The target is 3-isopropylmalate dehydratase, or possibly one domain of it, with this sequence: MSAIQNQNPEIREVRGRALPLPSNDIDTDQIIPARYLKAITFDDLGNHAFRDQRFAADGSPKDHPFNDQRYAGASILVVNKNFGCGSSREHAPQSLLRFGIRAIIGESFAEIFADNCTTIGMPTATASKEDIENLMSVIRENPALDLELDIENNEARYLDFSIPVTQKESARTVLSQGTWDSVSLLLKNREKTDETARALPYLNHFR

The starting design is a 69-residue helical minibinder: SPMTPEEKKYEAKVKELRKEMHKKGITRKEKLEILKQLEDIYYKVGQMRLRAITKVLINRLKFQIAKDQ

This is the structural model for those sequences.
Amino acid sequence: MSAIQNQNPEIREVRGRALPLPSNDIDTDQIIPARYLKAITFDDLGNHAFRDQRFAADGSPKDHPFNDQRYAGASILVVNKNFGCGSSREHAPQSLLRFGIRAIIGESFAEIFADNCTTIGMPTATASKEDIENLMSVIRENPALDLELDIENNEARYLDFSIPVTQKESARTVLSQGTWDSVSLLLKNREKTDETARALPYLNHFR
Amino acid sequence: SPMTPEEKKYEAKVKELRKEMHKKGITRKEKLEILKQLEDIYYKVGQMRLRAITKVLINRLKFQIAKDQ
Repeated sequence: MSAIQNQNPEIREVRGRALPLPSNDIDTDQIIPARYLKAITFDDLGNHAFRDQRFAADGSPKDHPFNDQRYAGASILVVNKNFGCGSSREHAPQSLLRFGIRAIIGESFAEIFADNCTTIGMPTATASKEDIENLMSVIRENPALDLELDIENNEARYLDFSIPVTQKESARTVLSQGTWDSVSLLLKNREKTDETARALPYLNHFR
Repeated sequence: SPMTPEEKKYEAKVKELRKEMHKKGITRKEKLEILKQLEDIYYKVGQMRLRAITKVLINRLKFQIAKDQ
């Protein structure tokens, strides 16, 4: 699990270095190929994020930002239009999270992908095409730069600069209030009844 | 640490320029002139990281203006 607390932490900001991934219409098959969904636990998914764009058939690495040492350890992904399009896959946000991504800033997102990101505590924020392209250029020239995504105030900041972002209001609310993972909240509420609910653990398995 | 006299001299101007840069309806040419002034100030006060980033934004904006012409 990430450094976020076990009890659905309130997510009011995300701070970290950023990683630019240009191109429109990056779909869920690119993010995580379907062949990895069946035989892999979530713990392994991070290693396979963008697998086909990152590695040749013989396993040798290709030029891809996820392989670029300049961006090693970056936690904020910056993208263009319609990121996460294609088939609905909860594994796509999970693969990004397991790789180390904590937030995504882009021109636009597929709605179901953005909703799935919210359920795992990963903000998705939109900015104009011009602001995204400028931000990508800044990051590319300054890969050590810290970026702060302010969930409460709808902006992304770096040094004395800021760009406005927008977020789906319902997502912003659940992230900032710590109510984004309804499964964890359901399990927590059941534990409040008492410890005699020992038969219930396997019912929670059907979530 | 306290601001240098040079930094204090330009503090209000930087704040004003940054506010103007975000005003509604600003043109790309107006934004470019603001960024050029900010870049010069950052150089004078020794804020080299801010200057470097401002130069990236200036170059992006010059490209965008040339493309529109």

The site on the target spans a helix running through E130, E133, N134, S137, V138 and E141, the adjoining N142, and a stretch of strand and loop around Y158, L159, D160 and F161. It combines a hydrophobic patch with several acidic side chains. The binder lays its third helix across it, with L50, I53, V56 and L57 on the patch and R60 beside the target's E133.

All structures and outcomes here are computed predictions, with no affinity measurements behind them. Each mutant is made from and compared with the working design, the best sequence so far.

## Mutant 1: R60A/L61V

With R60A/L61V, predicted affinity falls. In the starting design, R60 forms a salt bridge with the target's E133, hydrogen-bonds to N134 and rests against N134 and S137, while the binder's L61 only grazes target E130. The mutant cannot be placed on the target reliably. Losing the arginine is the likelier cause, though the two changes are not separated.

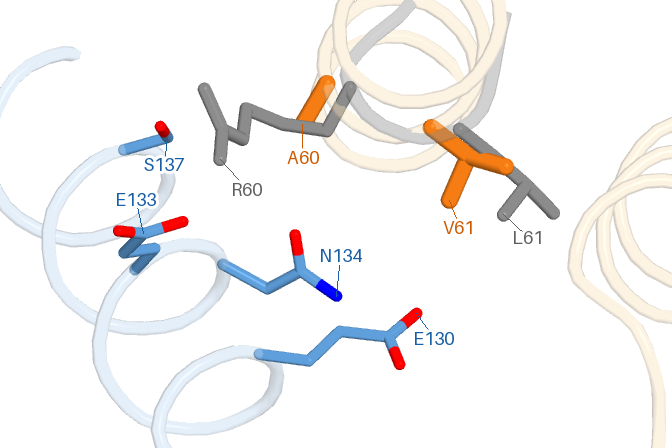
R60A/L61V near target E130, E133, N134 and S137, with old side chains in gray, new ones in orange and target residues in blue. The close-ups each come from a single predicted structure, whose polar contacts are dashed; a bond that most other predictions lack is treated as absent in the text.

## Mutant 2: R60M

R60M alone makes predicted affinity fall sharply, and no dependable binding mode emerges. Methionine keeps much of arginine's length but cannot pair with the target's E133 or donate a hydrogen bond to N134. This suggests that position 60 needs its charged tip as well as its reach.

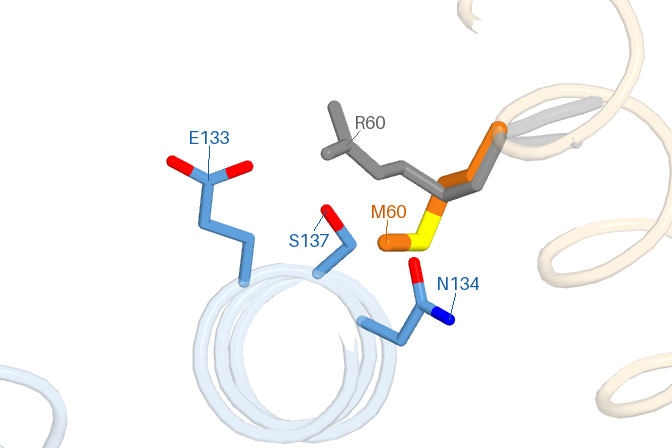
R60M, overlaid on the working design's pose, beside target E133, N134 and S137.

## Mutant 3: L57N

L57N brings a large fall in predicted affinity. The leucine sits against the target's N134, V138 and F161, and with asparagine there the binder's placement becomes uncertain. A polar amide is probably a poor partner for valine and phenylalanine side chains, which cannot replace its hydrogen bonds to water.

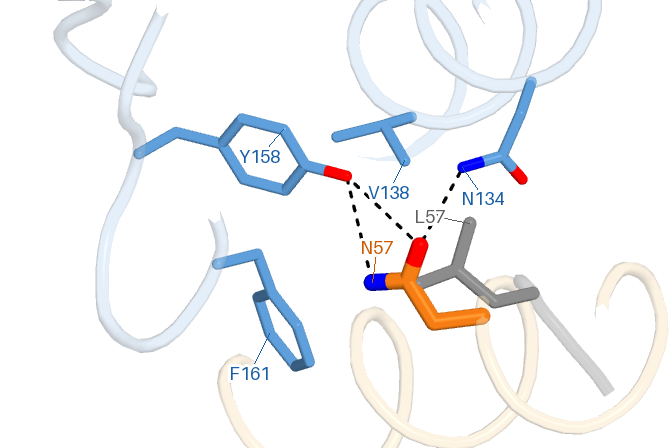
L57N among target N134, V138, Y158 and F161.

## Mutant 4: H22R/Q64R

For H22R/Q64R, predicted affinity rises substantially. Q64, near the end of helix 3, simply leans on the target's E130. Arginine keeps that contact and adds salt bridges to E130 and E133, plus hydrogen bonds to the E130 backbone and to N134, although the binder's R60 gives up its own bond to N134.

In helix 1, residue 22 only brushes target S162 before and after. The contacts point to R64, but neither change is tested alone. Both enter the working design.

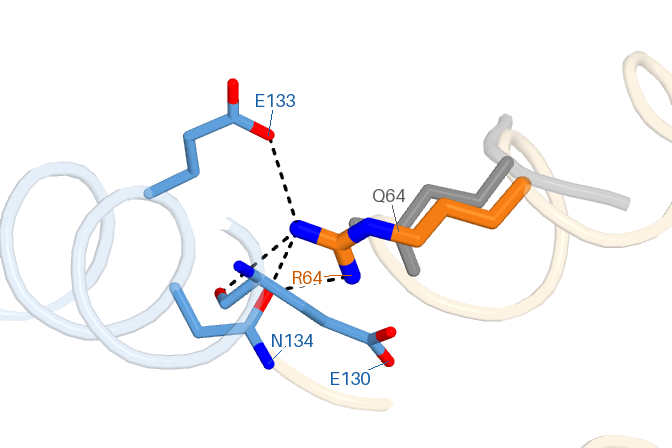
Q64R beside target E130, E133 and N134.

## Mutant 5: R18Y

R18Y causes predicted affinity to fall. In the working design, this helix 1 arginine holds the target's D160 through a salt bridge and a backbone hydrogen bond. Tyrosine lies against D160 and F161 but makes neither bond, and the binder's L50 loses touch with target F161. Aromatic packing apparently does not repay the lost polar interactions.

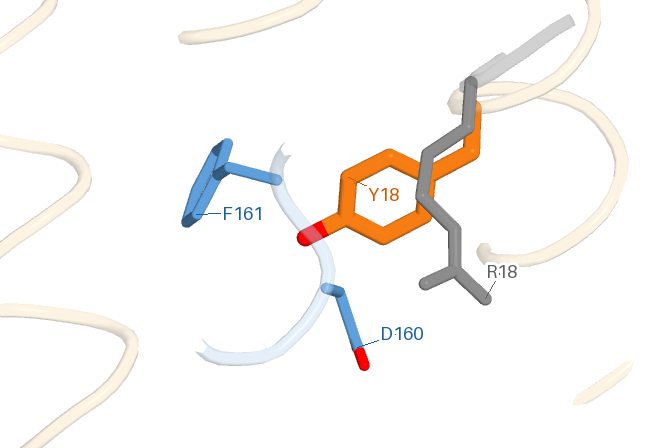
R18Y next to target D160 and F161.

## Mutant 6: R49E/I53A

The helix 3 pair R49E/I53A gives a rise in predicted affinity. R49 hardly reaches the target's L145 and L159, whereas glutamate settles against L159 and hydrogen-bonds to N142. Alanine gives up the packing of I53 on target V138, N142, Y158 and F161, leaving only faint contacts. Elsewhere, binder Y42 gains a hydrogen bond to target D160, and binder L50 comes away from target F161.

A smaller residue may let the helix seat differently, or the glutamate may outweigh a packing loss. The two changes are carried forward together.

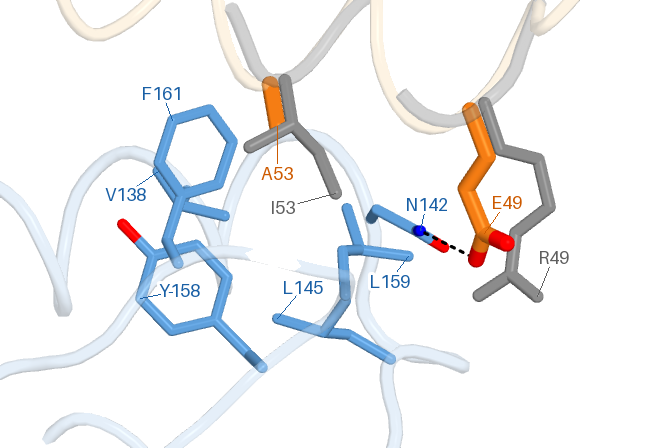
R49E/I53A with target V138, N142, L145, Y158, L159 and F161.

## Mutant 7: A12E/R64K

With A12E/R64K, predicted affinity falls steeply. Binder position 12 makes no lasting target contact with either side chain. K64 retains the packing and salt bridge with target E130, but loses the bridge to E133 and both hydrogen bonds. The binder's R60 picks up contacts, evidently without compensating.

Lysine's single amino group probably cannot serve as many partners as arginine's broad guanidinium, though an indirect effect of A12E remains possible.

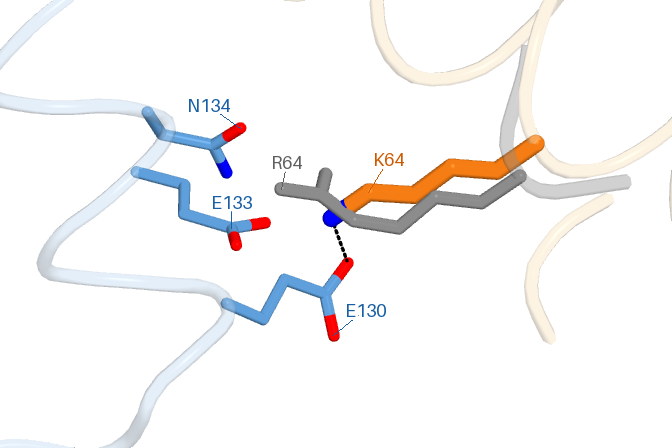
R64K facing target E130, E133 and N134.

## Mutant 8: L61Q

L61Q makes predicted affinity rise and joins the working design. Leucine and glutamine both just skim the target's E130, so local contacts do not explain the gain. The differences lie elsewhere: binder R22 now forms a salt bridge with target D131 and rests on P164, and binder K31 pairs with target E130. The hydrogen bond from binder Y42 to target D160 disappears. A small shift in how the binder sits may be responsible.

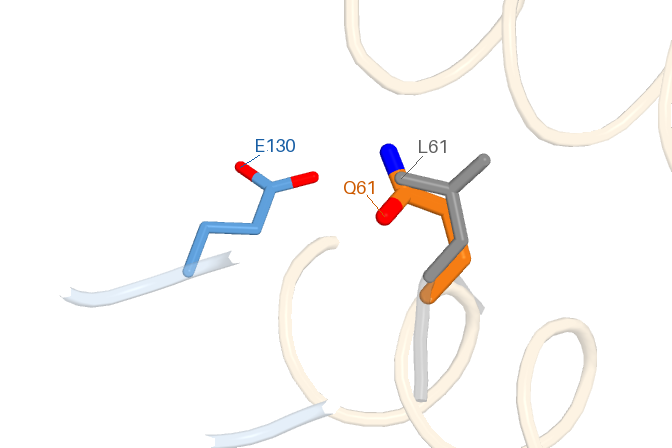
L61Q near target E130.

## Mutant 9: L57W

After L57W, predicted affinity falls a long way. Leucine fits against the target's N134, V138 and F161, but the tryptophan mutant yields no trustworthy complex. The indole is probably too bulky for this space, which would mean that hydrophobicity alone is not enough.

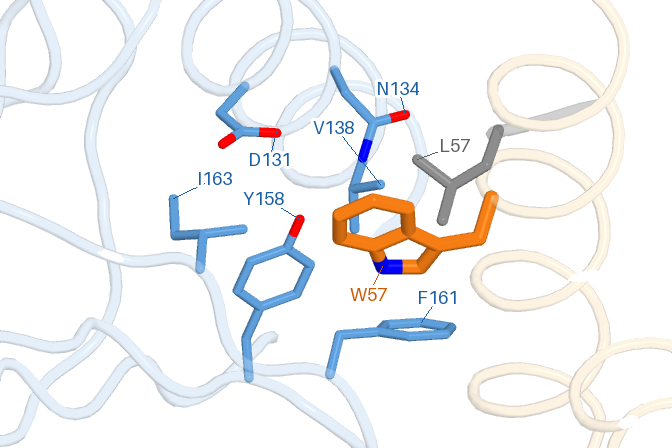
L57W surrounded by target D131, N134, V138, Y158, F161 and I163.

## Mutant 10: E49Q/R60S

E49Q/R60S produces a large fall in predicted affinity. Q49 loses the glutamate's hydrogen bond to target N142 and most of its contact with L159. S60 hydrogen-bonds to target N134 but gives up the E133 salt bridge and the packing on S137. The binder's R22 also lets go of target D131 and P164, and binder R64 loses its bond to the backbone of target E130. Mutant 2 makes the loss of R60 a plausible cause, but both changes may contribute.

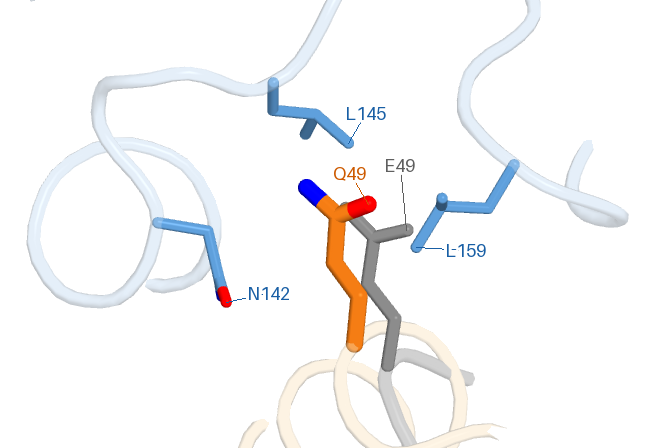
E49Q beside target N142, L145 and L159.

## Mutant 11: V56Y

With V56Y, predicted affinity falls heavily. The valine lies against S137, V138 and E141 on the target helix, and the mutant has no well-defined bound position. Closely packed helices leave little spare room, so a tyrosine ring may push them apart.

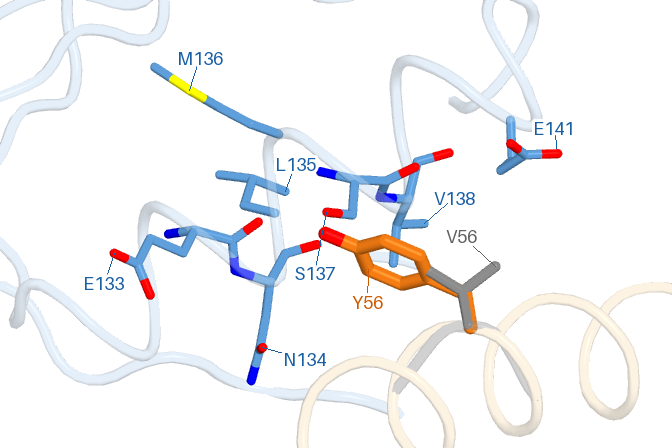
V56Y, superimposed on the working design's pose, along target residues E133 to V138 and E141.

## Mutant 12: E49Y

E49Y sends predicted affinity sharply down. The hydrogen bond to the target's N142 is gone, and despite its size the tyrosine scarcely meets L159. This single change shows that position 49 matters in its own right, perhaps because a flexible acidic side chain fits between these target loops better than a rigid ring.

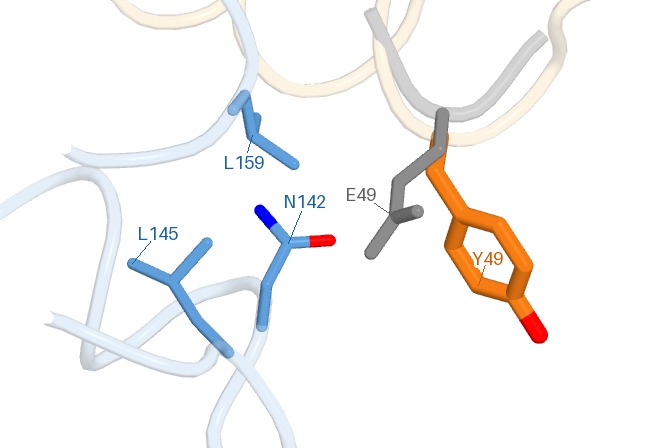
E49Y near target N142, L145 and L159.

## Mutant 13: R22H/R64Q

R22H/R64Q restores two starting residues, and predicted affinity falls greatly. H22 loses the salt bridge to target D131 and the contact with P164. Q64 trades the whole network with target E130, E133 and N134 for a light touch on E130. Salt bridges from binder R18 to target D160 and from binder K31 to target E130 also vanish, although the binder's R60 regains some contacts. The result supports the arginine pair without dividing the credit.

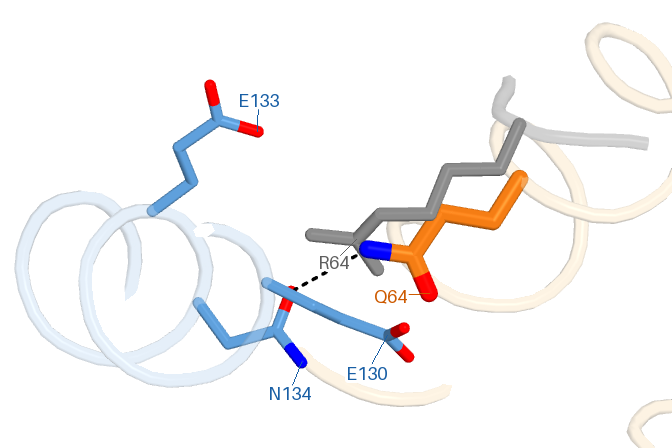
R64Q opposite target E130, E133 and N134.

## Mutant 14: A53Y

For A53Y, the fall in predicted affinity is large. Alanine makes only glancing contact with the target's V138, L159 and F161, which might look like a gap to fill, yet tyrosine leaves the binding arrangement unresolved. Isoleucine fits here in the starting design, so the likely problem is the size and shape of the ring.

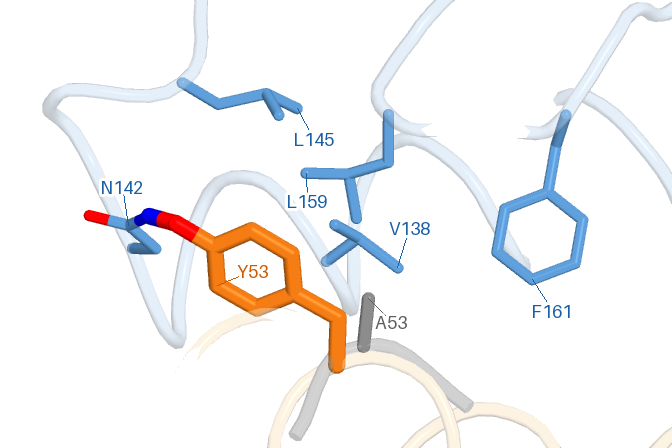
A53Y among target V138, N142, L145, L159 and F161.

## Mutant 15: L57I

L57I leaves predicted affinity about the same. Isoleucine meets the same target residues as leucine: N134, V138 and F161. Changes elsewhere seem to balance out, among them a new hydrogen bond from binder R22 to the backbone of target S162 and a lost salt bridge from binder R64 to target E130. An aliphatic side chain of equal size appears acceptable, and the working design keeps L57.

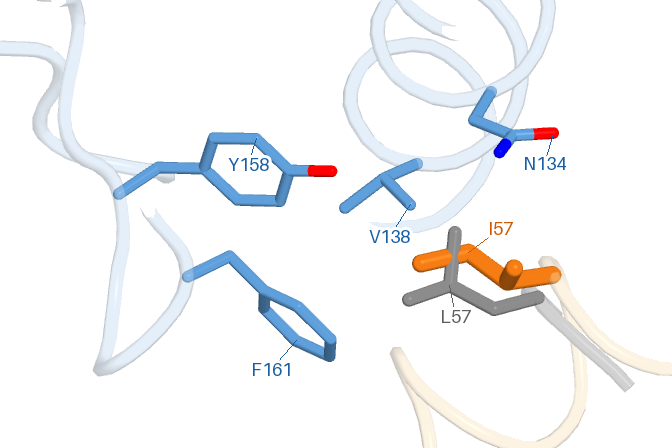
L57I against target N134, V138, Y158 and F161.

## Mutant 16: L57F

With L57F, predicted affinity falls steeply. Leucine's packing on the target's N134, V138 and F161 gives way to a complex too uncertain to interpret. Taken with the tryptophan and isoleucine results, this suggests that the spot suits a compact aliphatic group better than a flat ring, even with an aromatic neighbour on the target.

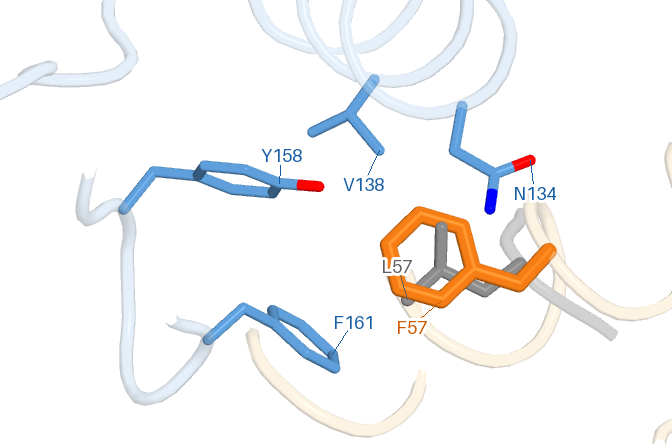
L57F beside target N134, V138, Y158 and F161.

## Mutant 17: L57R/R60L

Exchanging two side chains through L57R/R60L makes predicted affinity fall far below that of the working design. R57 still touches target N134 and F161 but loses V138. L60 lies against target E133 and N134 with no salt bridge, and binder R28 loses its bridge to target E130. Composition is unchanged, so placement seems to be the issue: a charge now faces the hydrophobic patch, and a hydrocarbon faces an acid.

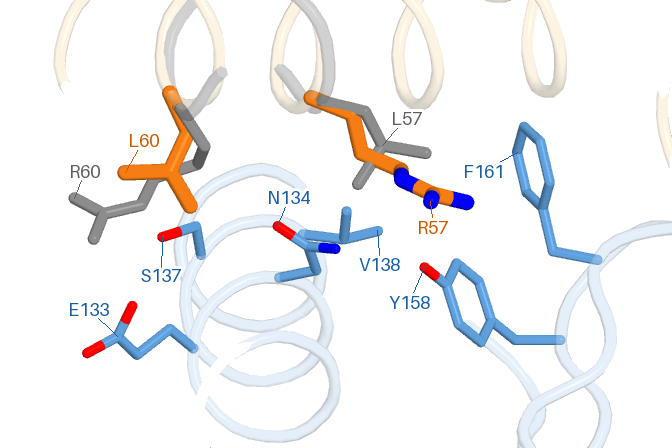
L57R/R60L with target E133, N134, S137, V138, Y158 and F161.

## Mutant 18: L50N

With L50N, predicted affinity rises. The helix 3 leucine rests on the target's L159 and D160, while asparagine stays against D160 and hydrogen-bonds to its backbone. Binder Y42 also packs against target D160 and regains its hydrogen bond there. These gains appear to outweigh two losses, the bond from binder E49 to target N142 and the contact of binder L57 with target V138. The change is kept.

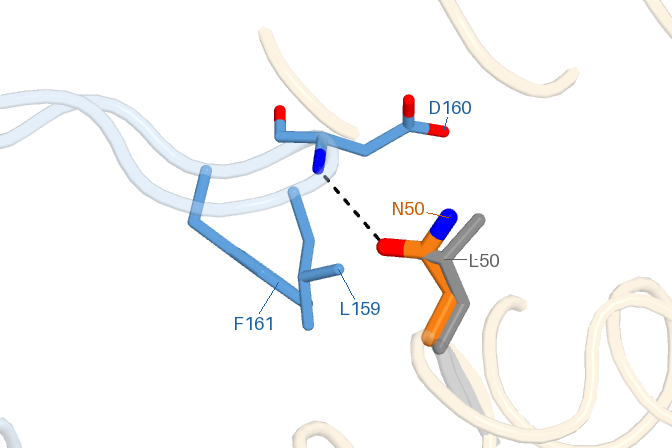
L50N next to target L159, D160 and F161.

## The final design

The best design overall carries H22R/R49E/L50N/I53A/L61Q/Q64R. Its predicted affinity is far above that of the start, and its interface is modelled with confidence.

Its sequence is: SPMTPEEKKYEAKVKELRKEMRKKGITRKEKLEILKQLEDIYYKVGQMENRAATKVLINRQKFRIAKDQ

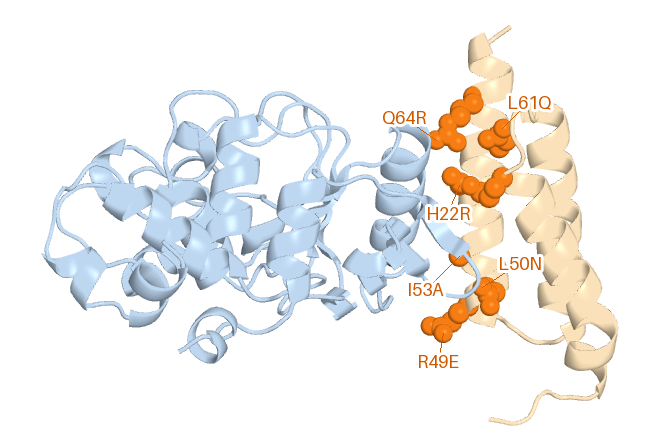
The whole final complex, with the target in pale blue, the binder in pale orange and side chains that differ from the start as orange spheres.

## What this target wants from a binder

The predictions favor positive charge facing the target's acidic cluster of E130, D131 and E133. Binder R60 and R64 carry this part of the interface, supported by R22, R28 and K31. Every mutant that removes arginine from position 60 or 64 loses predicted affinity, including one that substitutes lysine, although most of these contain a second change.

Over the target's V138 and F161, the models prefer compact aliphatic side chains on the binder: valine at 56, leucine or isoleucine at 57, and alanine at 53 when introduced with E49. Aromatic rings at 49, 53, 56 or 57 are best avoided, as is a polar residue at 57.

Around the target's D160, the predictions favor hydrogen-bonding partners, supplied by binder R18, Y42 and N50. Arginine does better than tyrosine at 18, and asparagine better than leucine at 50, and in both cases the preferred side chain bonds to the target's backbone.